User: The target is the ChsH2 C-terminal OB-fold domain-containing protein from Shouchella.

Target sequence: MNMPASRCPDCGRLFHSGKSYCPDCDRDTLDSIDLNGKGNVYSYTEIYAAPKRFAQQAPYLIVLVEMEHGLRVTGRMLNGPVQIGDRVELHKVENHCYYFAAL

Starting binder sequence: GPPADEEIKPTVKTDDPYHKREIAREFAEGILRVFYGEPLEPELVEIERGNIFIFRVRFRGKWIVVKITIEILN

Structure prediction before any mutation:
Amino acid sequence: MNMPASRCPDCGRLFHSGKSYCPDCDRDTLDSIDLNGKGNVYSYTEIYAAPKRFAQQAPYLIVLVEMEHGLRVTGRMLNGPVQIGDRVELHKVENHCYYFAAL
Amino acid sequence: GPPADEEIKPTVKTDDPYHKREIAREFAEGILRVFYGEPLEPELVEIERGNIFIFRVRFRGKWIVVKITIEILN
Repeated sequence: MNMPASRCPDCGRLFHSGKSYCPDCDRDTLDSIDLNGKGNVYSYTEIYAAPKRFAQQAPYLIVLVEMEHGLRVTGRMLNGPVQIGDRVELHKVENHCYYFAAL
Repeated sequence: GPPADEEIKPTVKTDDPYHKREIAREFAEGILRVFYGEPLEPELVEIERGNIFIFRVRFRGKWIVVKITIEILN
């Protein structure tokens, strides 16, 4: 899927969706845009022993993705395994969490 | 509680101290989104041995601590 995002009309800086102002320009209105949801795994970690509240969903594979448009987004992989450099695409956003799948 | 009793060790291809700090912040933010469902903004409060980053954030009357250890991919 495309990634919903915000862009400052003055400086062009990109932000995650839901950001309401640009701190560099003191703008309080940002443009809503959709960006390419594809990127590469920049870094990852795997969490096997989650706190007991979250143990039912372990293991968690957390990725930092460098999106093709330059934003870096941290999310969760829907399936693994993963290596640095792997191609991934945004699959869904739920409860402020980005979910990626391998291409 | 938070994943404080779990080792979070992202692997990166850089040894620049500033770059490690930013990656650690991005993982701390991401971990908080995964476990608390909120776009929290954690504060870096300690760096140990140049690669262990300790963050904290206030959430619903409690302090949450997230420890991120950055490891360099050889």

Reply: None of these binders has been made or tested, so all structures and binding effects are predictions.

User: How does a candidate with Glu26→Gln + Phe35→Tyr compare with the starting binder in affinity?

Reply: It is predicted to outperform it, and both replacements carry forward. Binder position 26, on the first helix, stays against target Leu64 but loses a salt bridge to Arg72 and a backbone hydrogen bond to Thr74. Further along, Tyr35 keeps target Pro51, Phe54 and Tyr60, trading Ile47 for Ala50. Binder Phe27 also gains target Val63, and binder Ile8 and Ile31 gain Ile47. Better nonpolar packing may outweigh the lost polar bonds.

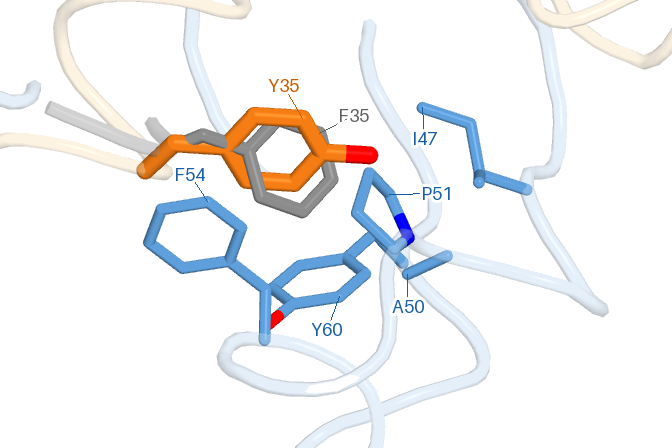
Phe35→Tyr beside target Pro51, Phe54 and Tyr60, with the old side chain gray, the new one orange and target residues blue. Each close-up shows one of several predicted models, with close polar atoms joined by dashes; a bond that most other predictions lack is treated as absent in the text.

User: How would binding shift with Phe27→His + Val34→Tyr?

Reply: It is predicted to weaken relative to the best design so far. His27 hydrogen-bonds to target Ser43 but gives up Thr45, Ile62 and Val63. Tyr34 extends valine's contacts with target Tyr60 and Ile62 to Phe54, Gln57, Arg76 and Cys97. The likelier cost is putting a smaller, polar ring on a largely hydrophobic patch.

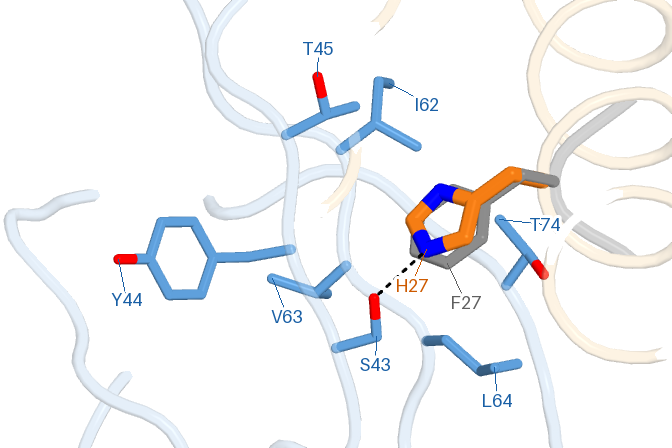
Phe27→His among target Ser43, Tyr44, Thr45, Ile62 and Leu64.

User: Does Glu7→Leu + Lys20→Thr favour or disfavour binding?

Reply: It does neither in the model, so the candidate is set aside. Binder position 7, on the first strand, leaves target Ala49 and only grazes Glu46. Neither lysine nor threonine at position 20 engages the target consistently.

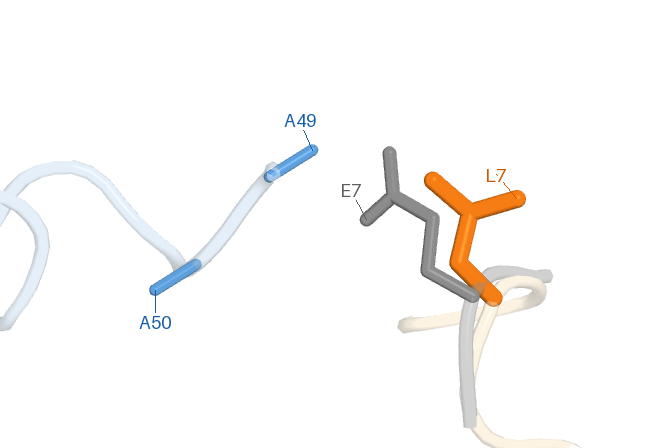
Glu7→Leu near target Ala49 and Ala50.

User: How does Thr11→Leu + Gln26→Trp compare?

Reply: Its predicted affinity closely matches the best design so far, which stays. Binder loop position 11 bonds to target Ser43 and Tyr44 through its backbone, which leucine preserves while adding packing against Tyr44. Trp26, despite its bulk, meets only target Leu64, as glutamine does. Binder Pro10 loses target Thr45.

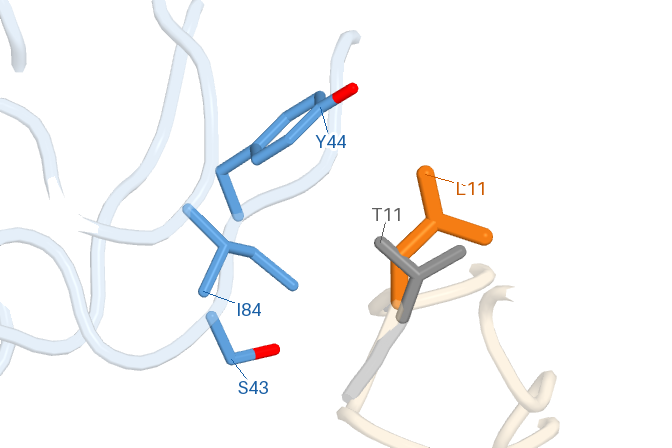
Thr11→Leu beside target Ser43 and Tyr44.

User: What would Gln26→Met + Ile31→Arg do to binding?

Reply: It is expected to weaken sharply, and the candidate has no reliable placement on the target. Binder Ile31 normally lies against target Ile47 and Ile62, where a long, charged side chain would plausibly fit badly. Met26 may also contribute.

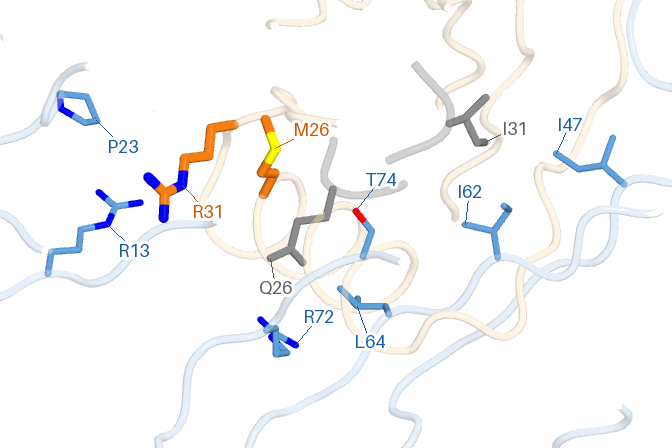
Ile31→Arg + Gln26→Met, laid onto the earlier design's pose, near target Ile47, Ile62, Leu64 and Arg72.

User: Does Ile23→Tyr + Glu41→Trp help or hinder?

Reply: It strongly disfavours predicted binding. On the helix, Tyr23 keeps target Tyr42 and hydrogen-bonds to Arg72, but loses Leu64. In the following loop, Trp41 rests against target Gly18 and Lys19, sacrificing the salt bridge to that lysine. The binder also repositions, and its Ile8, Lys9 and Pro10 lose their hold on target Ile47 and Thr45, perhaps to accommodate the larger rings.

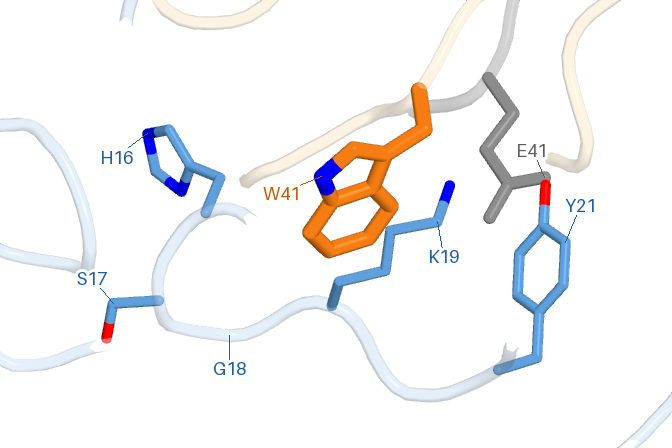
Glu41→Trp beside target Gly18 and Lys19.

User: How does Glu6→Val + Pro39→Val measure up?

Reply: It is predicted to outperform the best design so far, and both replacements are kept. Binder position 6 has no lasting contact before or after. In the loop, Val39 retains proline's contact with target His96 and adds Gly18. Binder Ile8, Thr11 and Arg33 also gain packing against target Thr45, Tyr44 and His96, respectively. A less constrained loop may seat the binder better, though neither replacement is isolated.

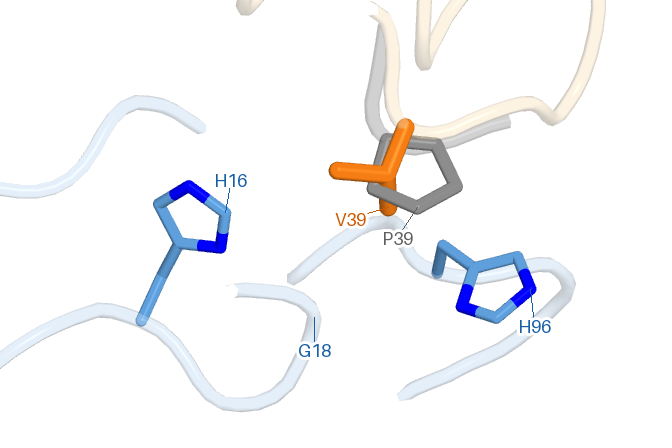
Pro39→Val near target His16, Gly18 and His96.

User: How would binding respond to Arg21→Glu + Tyr35→Phe?

Reply: The model suggests it would weaken. Binder position 21 stays off the interface, and Phe35 touches target Pro51, Phe54 and Tyr60 just as tyrosine does. These contacts do not explain the drop, which could reflect the missing hydroxyl or the charge reversal.

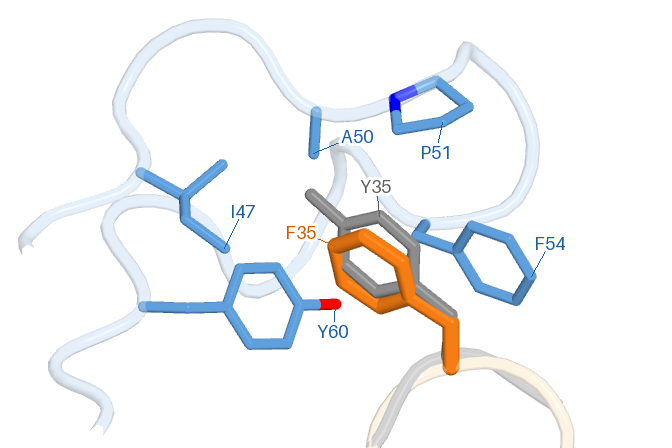
Tyr35→Phe beside target Pro51, Phe54 and Tyr60.

User: Is Tyr35→Leu + Glu41→Ala favourable?

Reply: It disfavours binding in the predictions. Leu35 keeps target Phe54 and Tyr60 but misses Pro51, a natural partner for an aromatic ring. Ala41 cannot form the salt bridge to target Lys19. Either loss could matter.

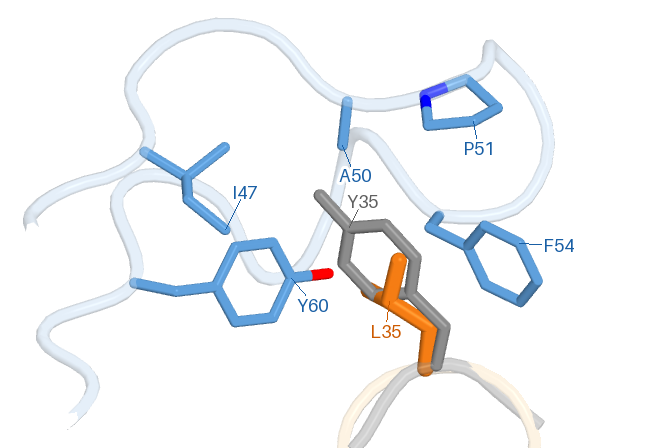
Tyr35→Leu near target Pro51, Phe54 and Tyr60.

User: Where does Glu29→Lys + Tyr35→Thr stand?

Reply: Its predicted affinity falls far short of the best design so far. On the helix, Lys29 loses glutamate's contact with target His16. Thr35 seems too short for target Pro51, Phe54 and Tyr60, and lets go of that whole patch.

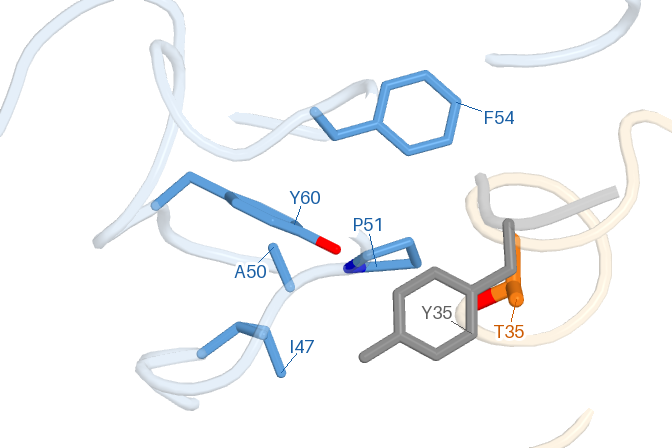
Tyr35→Thr with target Pro51, Phe54 and Tyr60.

User: Would Gln26→Leu + Arg33→Ser shift binding?

Reply: Probably not, by the model, and the candidate is not kept. Leu26 still meets target Leu64. Ser33 loses arginine's hydrogen bonds to target Thr74 and the His96 backbone, only brushing Asn95 and His96. Those bonds may be worth little, or be offset as binder Val34 and Glu41 gain target Arg76 and Tyr21, respectively.

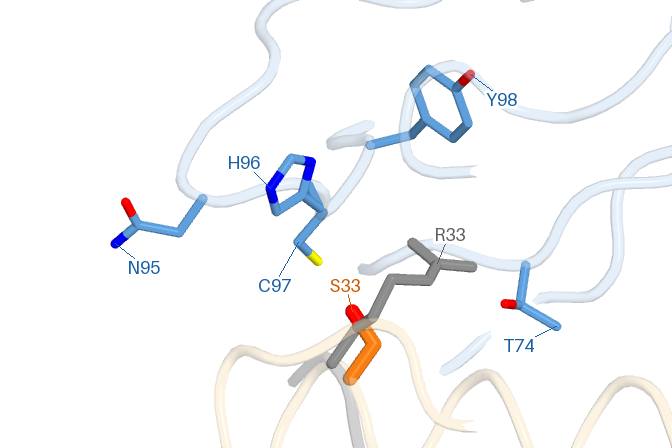
Arg33→Ser near target Thr74, Asn95 and His96.

User: Which way does Tyr35→Leu + Val39→Pro push binding?

Reply: It is predicted to disfavour it. Leu35 again misses target Pro51, while Pro39 keeps His96 but gives up Gly18. Binder Tyr36 also loses a hydrogen bond to target Arg53. Both candidates with Leu35 fare worse, suggesting a preference for a ring, though each carries another replacement.

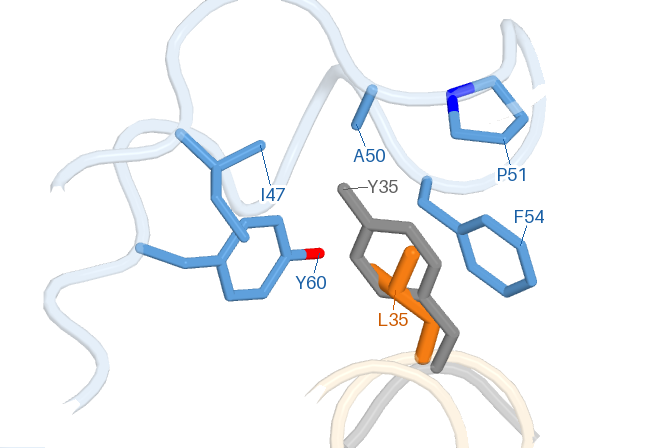
Tyr35→Leu beside target Pro51, Phe54 and Tyr60.

User: How does Glu29→Tyr + Leu73→Phe compare?

Reply: It falls far below the best design so far in predicted affinity. Tyr29 still touches target His16, and Phe73, near the binder's end, skims target Ile84 as leucine does. The contacts leave the drop unexplained, although both candidates that replace Glu29 fare much worse.

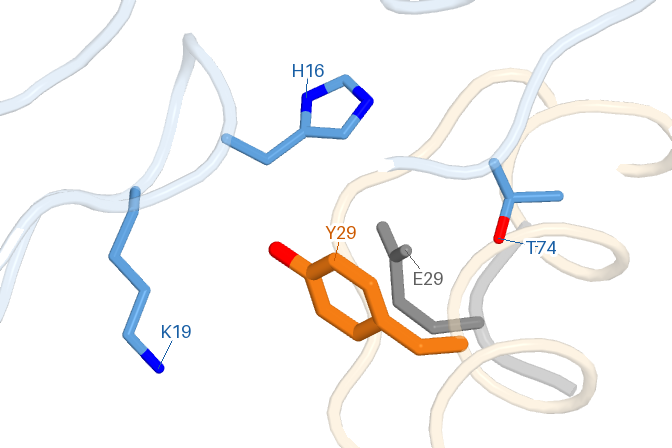
Glu29→Tyr near target His16, Lys19 and Thr74.

User: What happens to binding with Gln26→Met + Ile31→Asn?

Reply: It is expected to weaken greatly. Met26 keeps target Leu64 and adds Arg72. Asn31 sets a polar amide against target Ile62, where isoleucine lightly touches both Ile47 and Ile62. Since position 26 appears to tolerate leucine and tryptophan, polarity at 31 is the likelier problem, but both Ile31 replacements come with Met26.

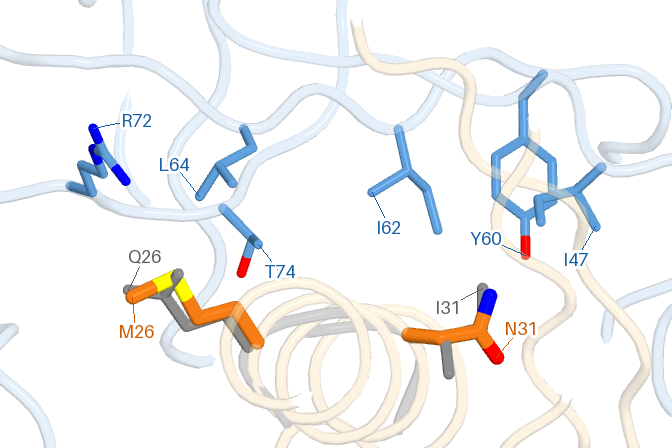
Gln26→Met + Ile31→Asn near target Ile47, Ile62, Leu64 and Arg72.

User: Does Gly30→Glu + Val39→Pro favour binding?

Reply: It heavily disfavours modelled binding. Where glycine just grazes target Thr74, Glu30 hydrogen-bonds to it and presses against Ile62. However, binder Phe27 loses target Val63, Val34 loses Ile62, and Tyr35 loses Phe54, while Pro39 disengages. The added side chain may wedge the helix away from the target.

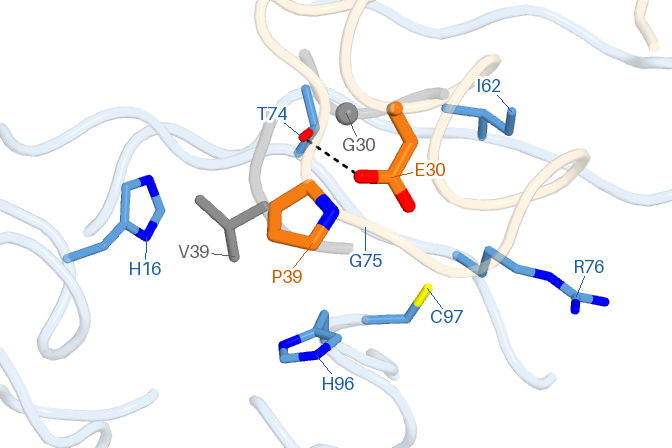
Gly30→Glu near target Ile62 and Thr74.

User: How does Thr11→Tyr + Val34→Tyr compare?

Reply: It is predicted to outperform the best design so far, and both replacements stay. Tyr11 preserves the backbone bonds to target Ser43 and Tyr44, and the packing against Tyr44. Tyr34 keeps target Tyr60 and Ile62, adds Phe54, Cys97 and Tyr99, and both rests against and hydrogen-bonds to Arg76. That broader coverage probably drives the gain, even as binder Tyr35 loses its packing against target Tyr60. It also suggests that His27 was the liability in the earlier Tyr34 candidate.

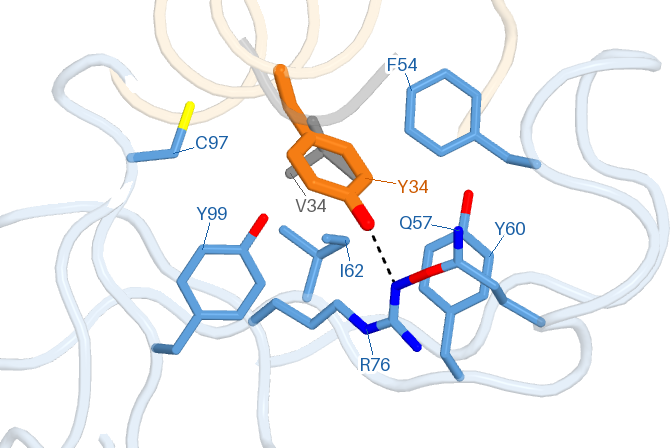
Val34→Tyr among target Phe54, Tyr60, Ile62, Arg76, Cys97 and Tyr99.

User: Which design is best overall?

Reply: This last candidate, predicted to bind far better than the start, with a confidently modelled interface. It carries Glu6→Val + Thr11→Tyr + Gln at position 26 + Val34→Tyr + Phe35→Tyr + Pro39→Val.

Final binder sequence: GPPADVEIKPYVKTDDPYHKREIARQFAEGILRYYYGEVLEPELVEIERGNIFIFRVRFRGKWIVVKITIEILN

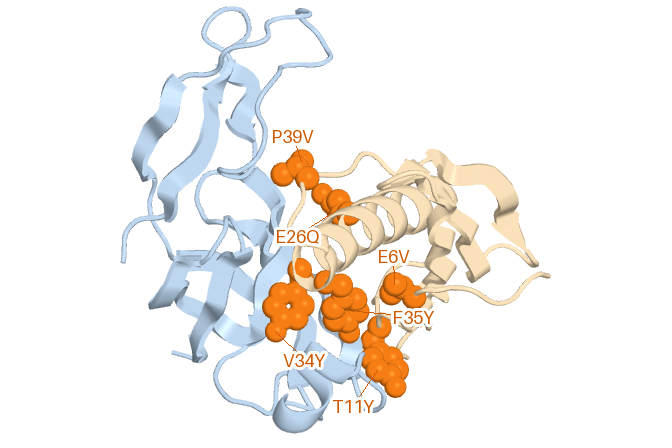
The final complex, with the target pale blue, the binder pale orange and side chains that differ from the start as orange spheres.

User: What does this target want from a binder?

Reply: The predictions favour a helix with a hydrophobic, aromatic face. Binder Ile23 and Phe27 cover the target's strands around Tyr42, Ile62 and Leu64, with Ile31 against Ile62. Tyr34 spans target Phe54 to Tyr99, and Tyr35 offers a ring to Pro51 and Phe54.

Around that core, they favour backbone bonds from binder positions 9 and 11 to target residues 43–45, Glu29 beside target His16, Val39 by target Gly18, and Glu41 paired with target Lys19. Binder positions 7, 11, 20, 26 and 33 appear more tolerant.

They argue against polar side chains at binder positions 27 and 31, added bulk at 23 or 30, smaller side chains at 35 and proline at 39. Because every candidate pairs its replacements, these preferences remain inferences.